The target was a CRISPR-associated protein from Ignavibacteria.

Target sequence: MQKFLINYTNHPSNKWSVEQTEDALQQWTGIIDFAFPVIEPEWNREELETTFNNFLEEVKEMMACEGRELESADFLVMGDFRYTYYTVNRLKEMGLLVFSHAGRRNVVETDNKTISQFKFIRFVEYF

Starting nanobody, numbered sequentially along its chain: QVQLQESGGGLVQAGGSLRLSCAASGNAESFDLMGWYRQAPGKEREFVAAINIDGITYYADSVKGRFTISRDNAKNTVYLQMNSLKPEDTAVYYCASVNYGYWGQGTQVTVSS

Modelled complex:
């Protein structure tokens, strides 16, 4: 069964650097974007649970339509701190692999502003 | 809803060239990042090359400098020009819509020494 990456972030895969995309293509044979939701400040556990359950059902439905098992999906998850923590824990409890990315940030100062540049280095599994 | 049809495979001597084509039909949004993977007997499927809608290309290290991916967006067709072929390039080559994980049925490339 070929592995797919579910990109659950606010950074669509068509905006990734060449380095990040090439690195992903060495590991996964598909990259499928799912937009990371806006998490409202007043939301509590129930809203986070509902949001996650809806996301997971959408992923399951998409995988099933293509005759694929959920276990053939790995997840890239980054966004709102509390929802990311909740989501990563739920997915890991299901035995699924969950990643973030690591990079190096360089600061370049100009006359008018400070520019911060991010360089992708690797995908990193949540432990 | 998406169909990918590969062509252009065959038998070629080492040092030779082949050009693979992949005709895609179906939902146009499914064809942003298109590419090629290959699978040799007894090995796992591996990435070869990809190209996005804007023409940005991506290559596995093992094929850089020898293979060139291109696309014709008007025809929804992706091409893989394979030069300086080696026996190690022998595999079934699969066209893929990477964004949605759709794959063709594959075309055999055999490179004899």
């Amino acid at each position: 069964m070929q592995k797919f990456l579910i990109n659950y972030t606010n950074h669509p895969s068509n905006k990734w650097s060449v380095e990040q995309t090439e690195d992903a293509l060495q590991q996964w044979t598909g990259i499928i974007d799912f937009a990371f939701p806006v998490i409202e400040p007043e939301w509590n556990r129930e809203e986070l649970e509902t949001t996650f359950n809806n996301f997971l059902e959408e992923v399951k439905e998409m995988m099933a339509c293509e005759g694929r098992e959920l276990e053939s999906a790995d997840f890239l998850v980054m966004g709102d701190f509390r929802y990311t923590y909740y989501t990563v824990n739920r997915l890991k409890e299901m035995g699924l692999l969950v990643f973030s990315h690591a990079g190096r940030r360089n600061v370049v100062e100009t006359d008018n502003k400070t520019i911060s540049q991010f360089k992708f280095i690797r995908f990193v599994e949540y432990f | 809803q998406v169909q990918l049809q590969e062509s252009g495979g065959g038998l070629v001597q080492a040092g030779g060239s082949l050009r693979l084509s992949c005709a895609a039909s179906g939902n146009a949004e499914s064809f942003d990042l298109m590419g090629w993977y290959r699978q040799a007997p007894g090995k796992e499927r591996e990435f070869v090359a990809a190209i996005n809608i804007d023409g940005i290309t991506y290559y596995a290290d093992s094929v850089k400098g020898r293979f060139t991916i291109s696309r014709d967006n008007a025809k929804n067709t992706v091409y893989l020009q394979m030069n300086s072929l080696k026996p190690e390039d022998t595999a079934v080559y699969y066209c893929a819509s990477v964004n949605y994980g759709y794959w063709g049925q594959g075309t055999q490339v055999t490179v004899s020494s």

All structures were computed, so every effect on binding is a prediction rather than a measurement.

## Lysine at 58

The first candidate had lysine in place of the nanobody's Tyr58, and predicted affinity fell sharply. In CDR2, the tyrosine had rested against Val18, Thr21, Glu22 and Leu25 of a target helix. With lysine, no reliable complex emerged, suggesting that a flexible, charged chain could not stand in for the ring.

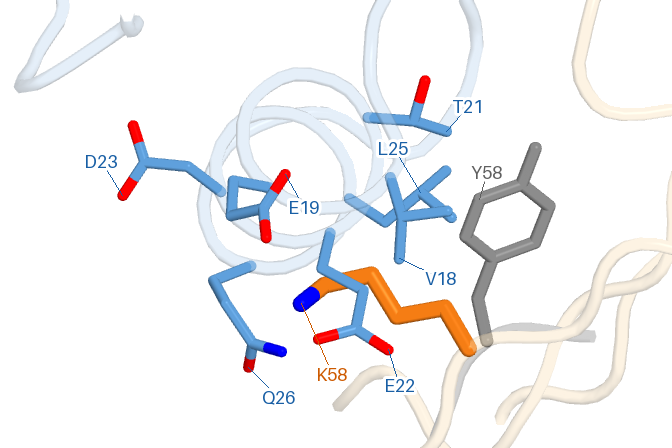
Lysine (orange) in place of Tyr58 (gray), overlaid on the parent's pose beside target residues (blue) including Val18, Thr21, Glu22 and Leu25. In every panel, a dashed line is a polar contact in that particular model; a bond that most other predictions lack is treated as absent in the text.

## Serine at 29

Serine in place of Glu29 in CDR1 left predicted binding essentially unchanged. Neither residue made a lasting contact with the target, although the binder's Tyr58 lost touch with target Leu25. The starting design remained the parent sequence.

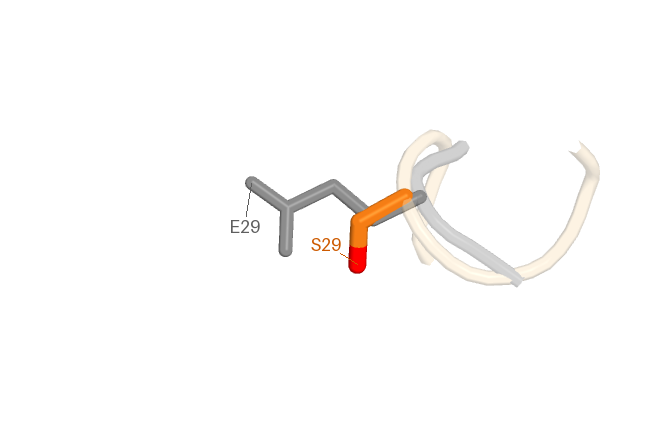
Serine in place of Glu29, with no target residue near enough to show.

## Threonine at 98

With threonine in place of Val98 in CDR3, predicted affinity held steady. Threonine, similar in shape but more polar, kept the backbone hydrogen bond to target Ile31 and the packing against Leu25, though not against Gly30 and Ile31. The binder's Leu33 reached Leu25 as Tyr58 left it. The replacement was not kept.

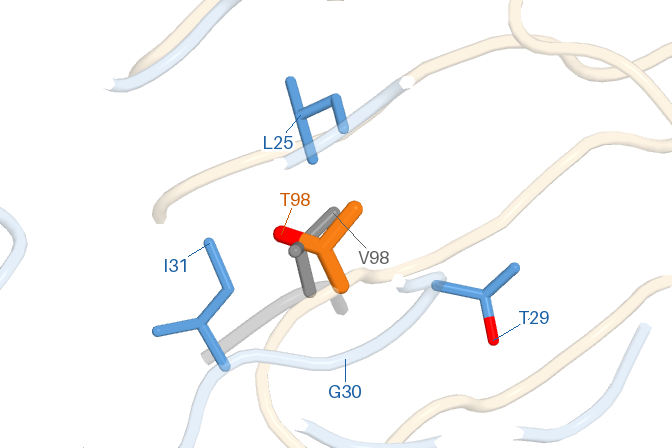
Threonine in place of Val98, near target Leu25, Gly30 and Ile31.

## Glutamate at 32

Glutamate in place of Asp32 made no appreciable difference to predicted binding. Either acid at this CDR1 position only grazed target Asn14, and the parent sequence stood.

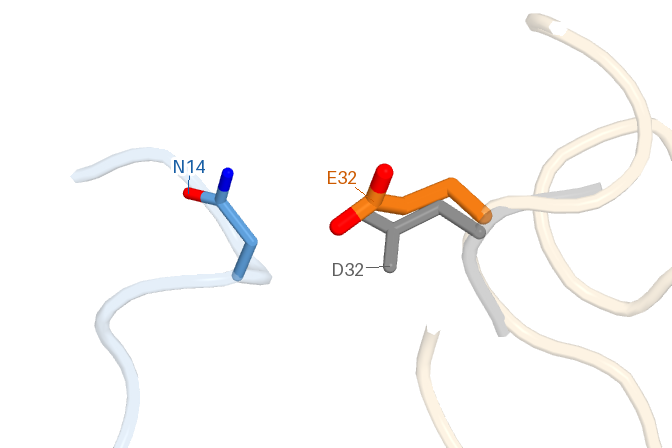
Glutamate in place of Asp32, beside target Asn14.

## Arginine at 58, serine at 102

Arginine in place of Tyr58, with serine in place of Tyr102, greatly reduced predicted binding. The candidate could not be placed reliably on the target. It lacked both the ring that had covered the helix and the CDR3 tyrosine that had packed against and hydrogen-bonded to target Glu66, so either loss could have contributed.

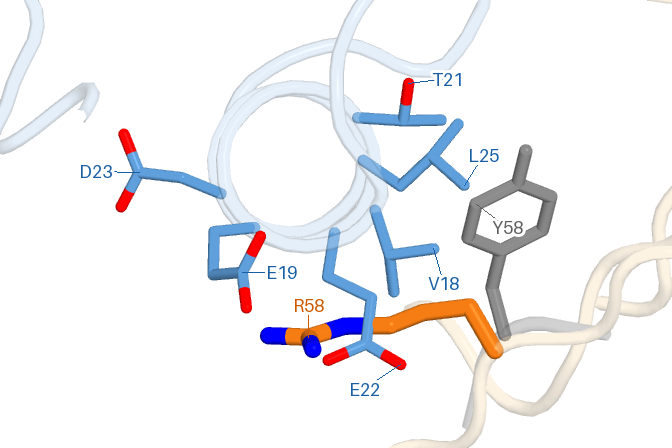
Arginine in place of Tyr58, overlaid on the parent's pose near target Val18, Thr21, Glu22 and Leu25.

## Phenylalanine at 59, leucine at 101

This candidate carried phenylalanine in place of Tyr59 and leucine in place of Gly101, and predicted affinity rose. Position 59 kept its backbone hydrogen bond to target Glu22. In CDR3, glycine's backbone hydrogen bond to target Arg68 gave way to leucine packing against Phe4, Gly30 and Ile32. Meanwhile, the binder's Tyr102 let go of target Glu66, and its Trp103 of target Gln2. Covering a nonpolar patch plausibly outweighed these losses, although neither replacement was tested alone. Both entered the parent sequence.

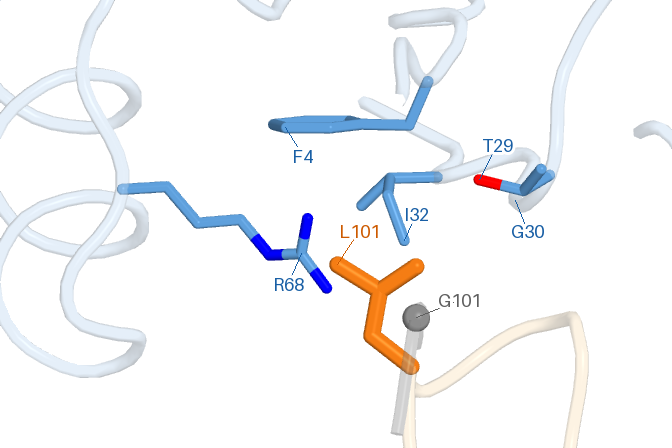
Leucine in place of Gly101, near target Phe4, Gly30, Ile32 and Arg68.

## Alanine at 58, glutamine at 101

With alanine in place of Tyr58 and glutamine in place of Leu101, predicted affinity fell steeply. No dependable binding arrangement was found. Alanine removed the ring from the target helix, while glutamine offered a polar amide to target Phe4 and Ile32, so both patches may have suffered.

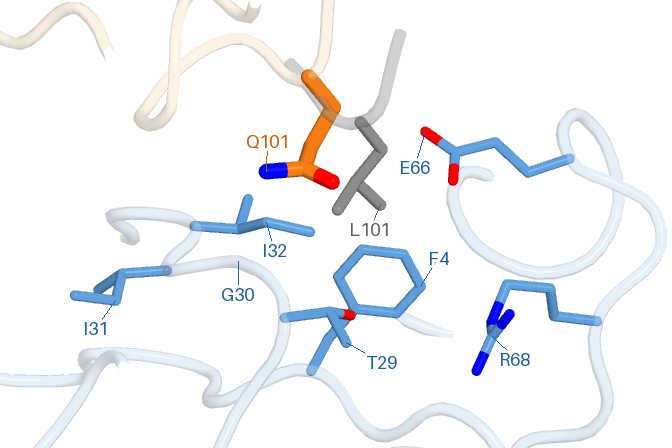
Glutamine in place of Leu101, near target Phe4, Gly30 and Ile32.

## Serine at 29, isoleucine at 98

Serine in place of Glu29, now with isoleucine in place of Val98, improved predicted binding. In the parent's model, valine had packed only against target Gly30. Isoleucine, one carbon larger, also reached Leu25 and made the backbone hydrogen bond with Ile31. The binder's Ser29 had no stable contact and had earlier been neutral alone, making isoleucine the likelier cause. Both replacements were carried forward.

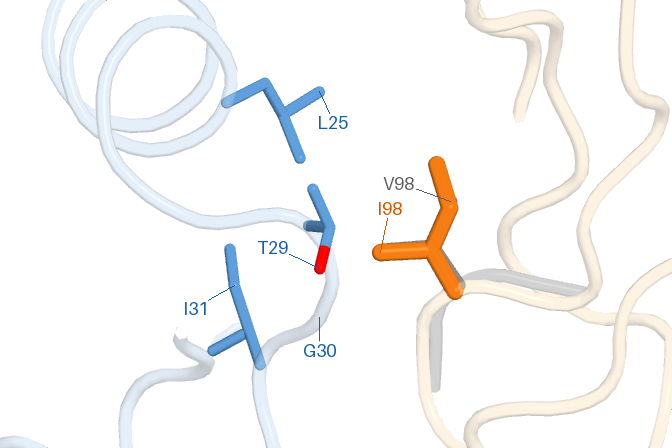
Isoleucine in place of Val98, near target Leu25, Gly30 and Ile31.

## Tryptophan at 58, glutamine at 99

Tryptophan in place of Tyr58 and glutamine in place of Asn99 brought a large fall in predicted affinity. Tryptophan covered the target helix, adding packing against Leu25 and a hydrogen bond to the Val18 backbone. In CDR3, glutamine kept asparagine's hydrogen bond to target Ser13 but lost that to the Ile31 backbone. The binder's Tyr37 and Phe59 also lost their hydrogen bonds to target Trp28 and Glu22, respectively. The larger residues may have gained local contact by displacing the rest of the interface.

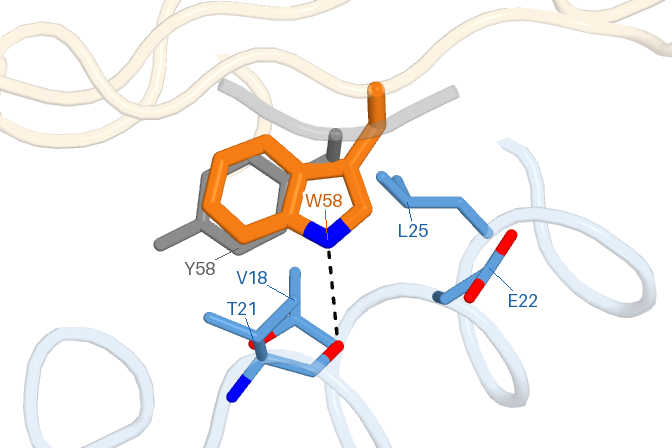
Tryptophan in place of Tyr58, near target Val18, Thr21, Glu22 and Leu25.

## Tyrosine at 99

With tyrosine in place of Asn99, predicted binding was about the same. Asparagine's hydrogen bonds to target Ser13 and Ile31 were exchanged for a bond to the Ser13 backbone and packing against Ser13, Asn14 and Ile31. The binder's Leu33 and Tyr58 also reached target Leu25. Gains and losses apparently balanced, and asparagine was retained.

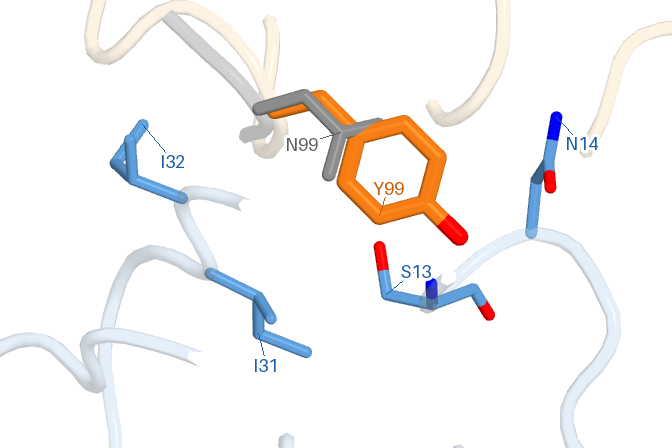
Tyrosine in place of Asn99, near target Ser13, Asn14 and Ile31.

## Isoleucine at 100, tyrosine at 101

Isoleucine in place of Tyr100 and tyrosine in place of Leu101 reduced predicted binding. Position 100 lost its faint contact with target Ile32 and Glu66. Tyr101 still met target Phe4 but traded Gly30 and Ile32 for Thr29 and Arg68, its backbone hydrogen-bonding to the latter. The binder's Asn99 lost its bond to target Ile31. The ring perhaps fitted the patch less well, though the two effects were not separated.

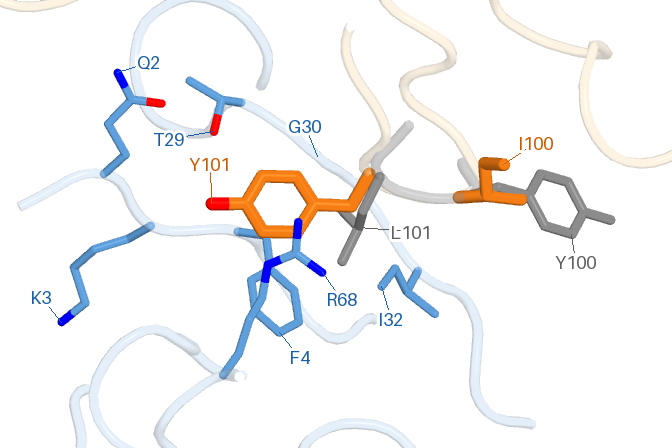
Tyrosine in place of Leu101 and isoleucine in place of Tyr100, near target Phe4, Thr29, Ile32 and Arg68.

## Threonine at 98 revisited

When threonine stood in place of Ile98, predicted affinity fell. The backbone bond with target Ile31 survived, but packing against Leu25 and Gly30 disappeared, and the binder's Leu101 also left Gly30. Since threonine had earlier matched valine, isoleucine's advantage probably lay in its extra nonpolar bulk.

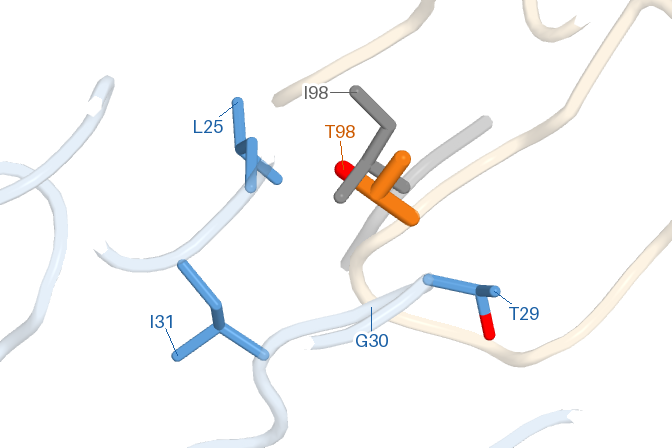
Threonine in place of Ile98, near target Leu25, Gly30 and Ile31.

## Glutamine at 32, isoleucine at 58

With glutamine in place of Asp32 and isoleucine in place of Tyr58, predicted binding was severely reduced. The modeled complex became unreliable. Aspartate had merely brushed target Asn14, so suspicion fell mainly on position 58, where a branched chain might not reproduce a flat ring's fit against the helix.

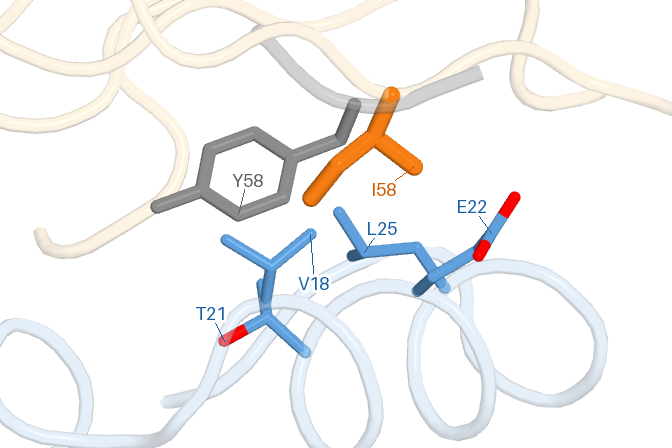
Isoleucine in place of Tyr58, near target Val18, Thr21, Glu22 and Leu25.

## Glycine at 100

Glycine in place of Tyr100 raised predicted affinity, and this candidate became the parent sequence. The contacts did not explain the gain: tyrosine had skimmed target Ile32 and Glu66, glycine skimmed only Glu66, and the binder's Asn99 lost its bond to target Ile31. Glycine's backbone freedom may have eased strain in CDR3.

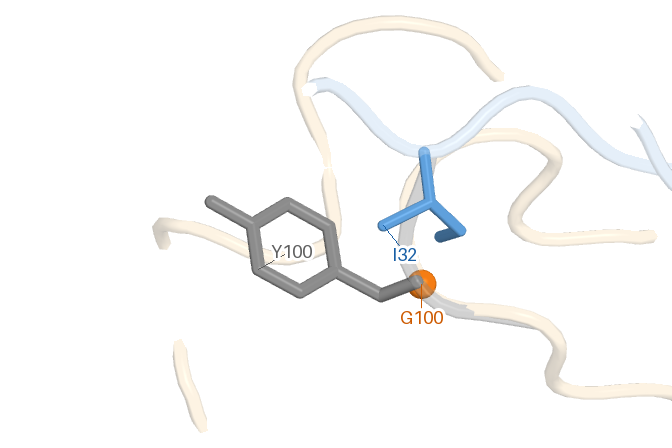
Glycine in place of Tyr100, near target Ile32.

## Phenylalanine at 100

Phenylalanine in place of Gly100 lowered predicted affinity. Like tyrosine, it made only glancing contact with target Ile32 and Glu66, consistent with a ring restricting the loop while burying little surface.

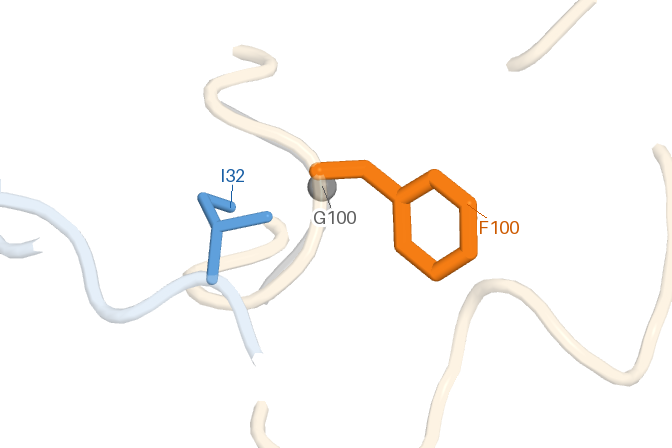
Phenylalanine in place of Gly100, near target Ile32.

## Glutamate at 59, alanine at 100

For glutamate in place of Phe59 together with alanine in place of Gly100, predicted binding was reduced. The contacts gave no clear reason. Position 59 kept its backbone bond to target Glu22, alanine scarcely met Ile32 and Glu66, and the binder's Tyr58 regained target Leu25. Repulsion from Glu22 or lost loop flexibility could have been responsible.

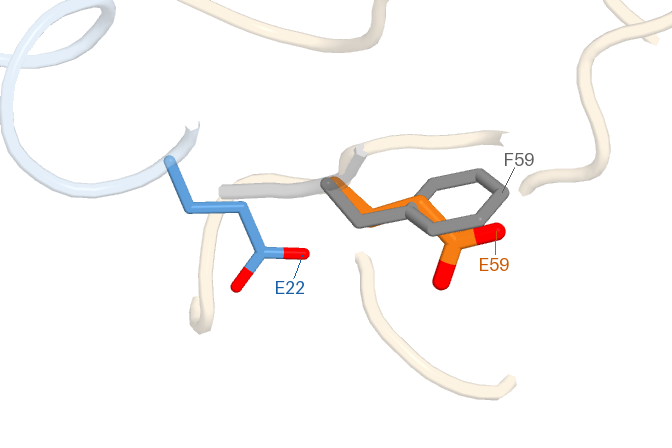
Glutamate in place of Phe59, beside target Glu22.

## Methionine at 50, valine at 98

The next candidate had methionine in place of Ala50 and valine in place of Ile98, and predicted affinity fell sharply. In CDR2, methionine packed against target Leu25, which alanine had hardly reached. Valine kept isoleucine's contacts and added packing against target Ile31. No lost contact accounted for the fall, though crowding around Leu25 and reduced bulk at 98 were possible causes.

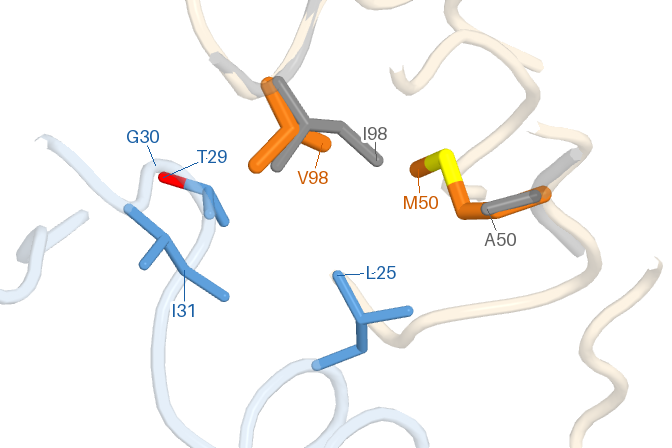
Valine in place of Ile98 and methionine in place of Ala50, near target Leu25, Gly30 and Ile31.

## Glutamate at 101

Glutamate in place of Leu101 greatly reduced predicted binding. It still touched target Phe4 and Ile32 and formed a salt bridge with Arg68, but left Gly30. The binder's Ile98 lost its backbone bond with target Ile31, and its Arg45 left target Gln2. The salt bridge apparently could not repay the cost of placing a charge against nonpolar residues.

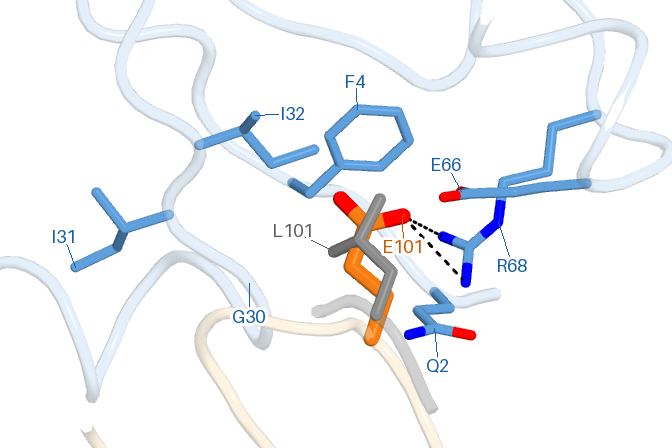
Glutamate in place of Leu101, near target Phe4, Ile32 and Arg68.

## What the predictions favored

The best design carried Ser29, Phe59, Ile98, Gly100 and Leu101, and its predicted affinity was far above that of the starting nanobody.

Final sequence: QVQLQESGGGLVQAGGSLRLSCAASGNASSFDLMGWYRQAPGKEREFVAAINIDGITYFADSVKGRFTISRDNAKNTVYLQMNSLKPEDTAVYYCASINGLYWGQGTQVTVSS

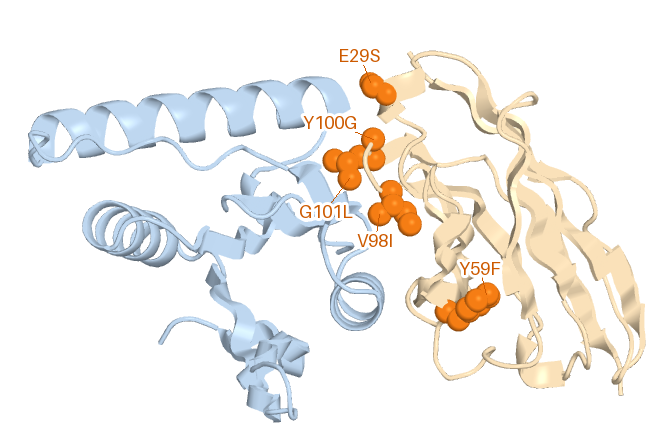
The final complex, with the target pale blue, the binder pale orange and side chains that differ from the start as orange spheres.

Along the target helix, the predictions favored tyrosine at binder position 58, lying against Val18, Thr21 and Glu22. Every candidate that replaced it fared far worse, although only lysine was tested alone. In CDR3, they favored aliphatic side chains: isoleucine at 98 against target Leu25 and Gly30, backbone-bonded to Ile31, and leucine at 101 against Phe4, Gly30 and Ile32, with glycine between them at 100.

The framework supported this confidently modeled interface. Tyr37 hydrogen-bonded to the target's Trp28 backbone and joined Trp103 against target Thr29. Arg45 met target Gln2, Phe47 covered target Leu25 and Gln26, and Lys64 formed a salt bridge with target Glu22, which also bonded to the backbone of position 59.

The predictions disfavored charge at 58 or 101, a ring at 100, and a side chain smaller than isoleucine at 98, whereas the single replacements tried at 29, 32 and 99 mattered little.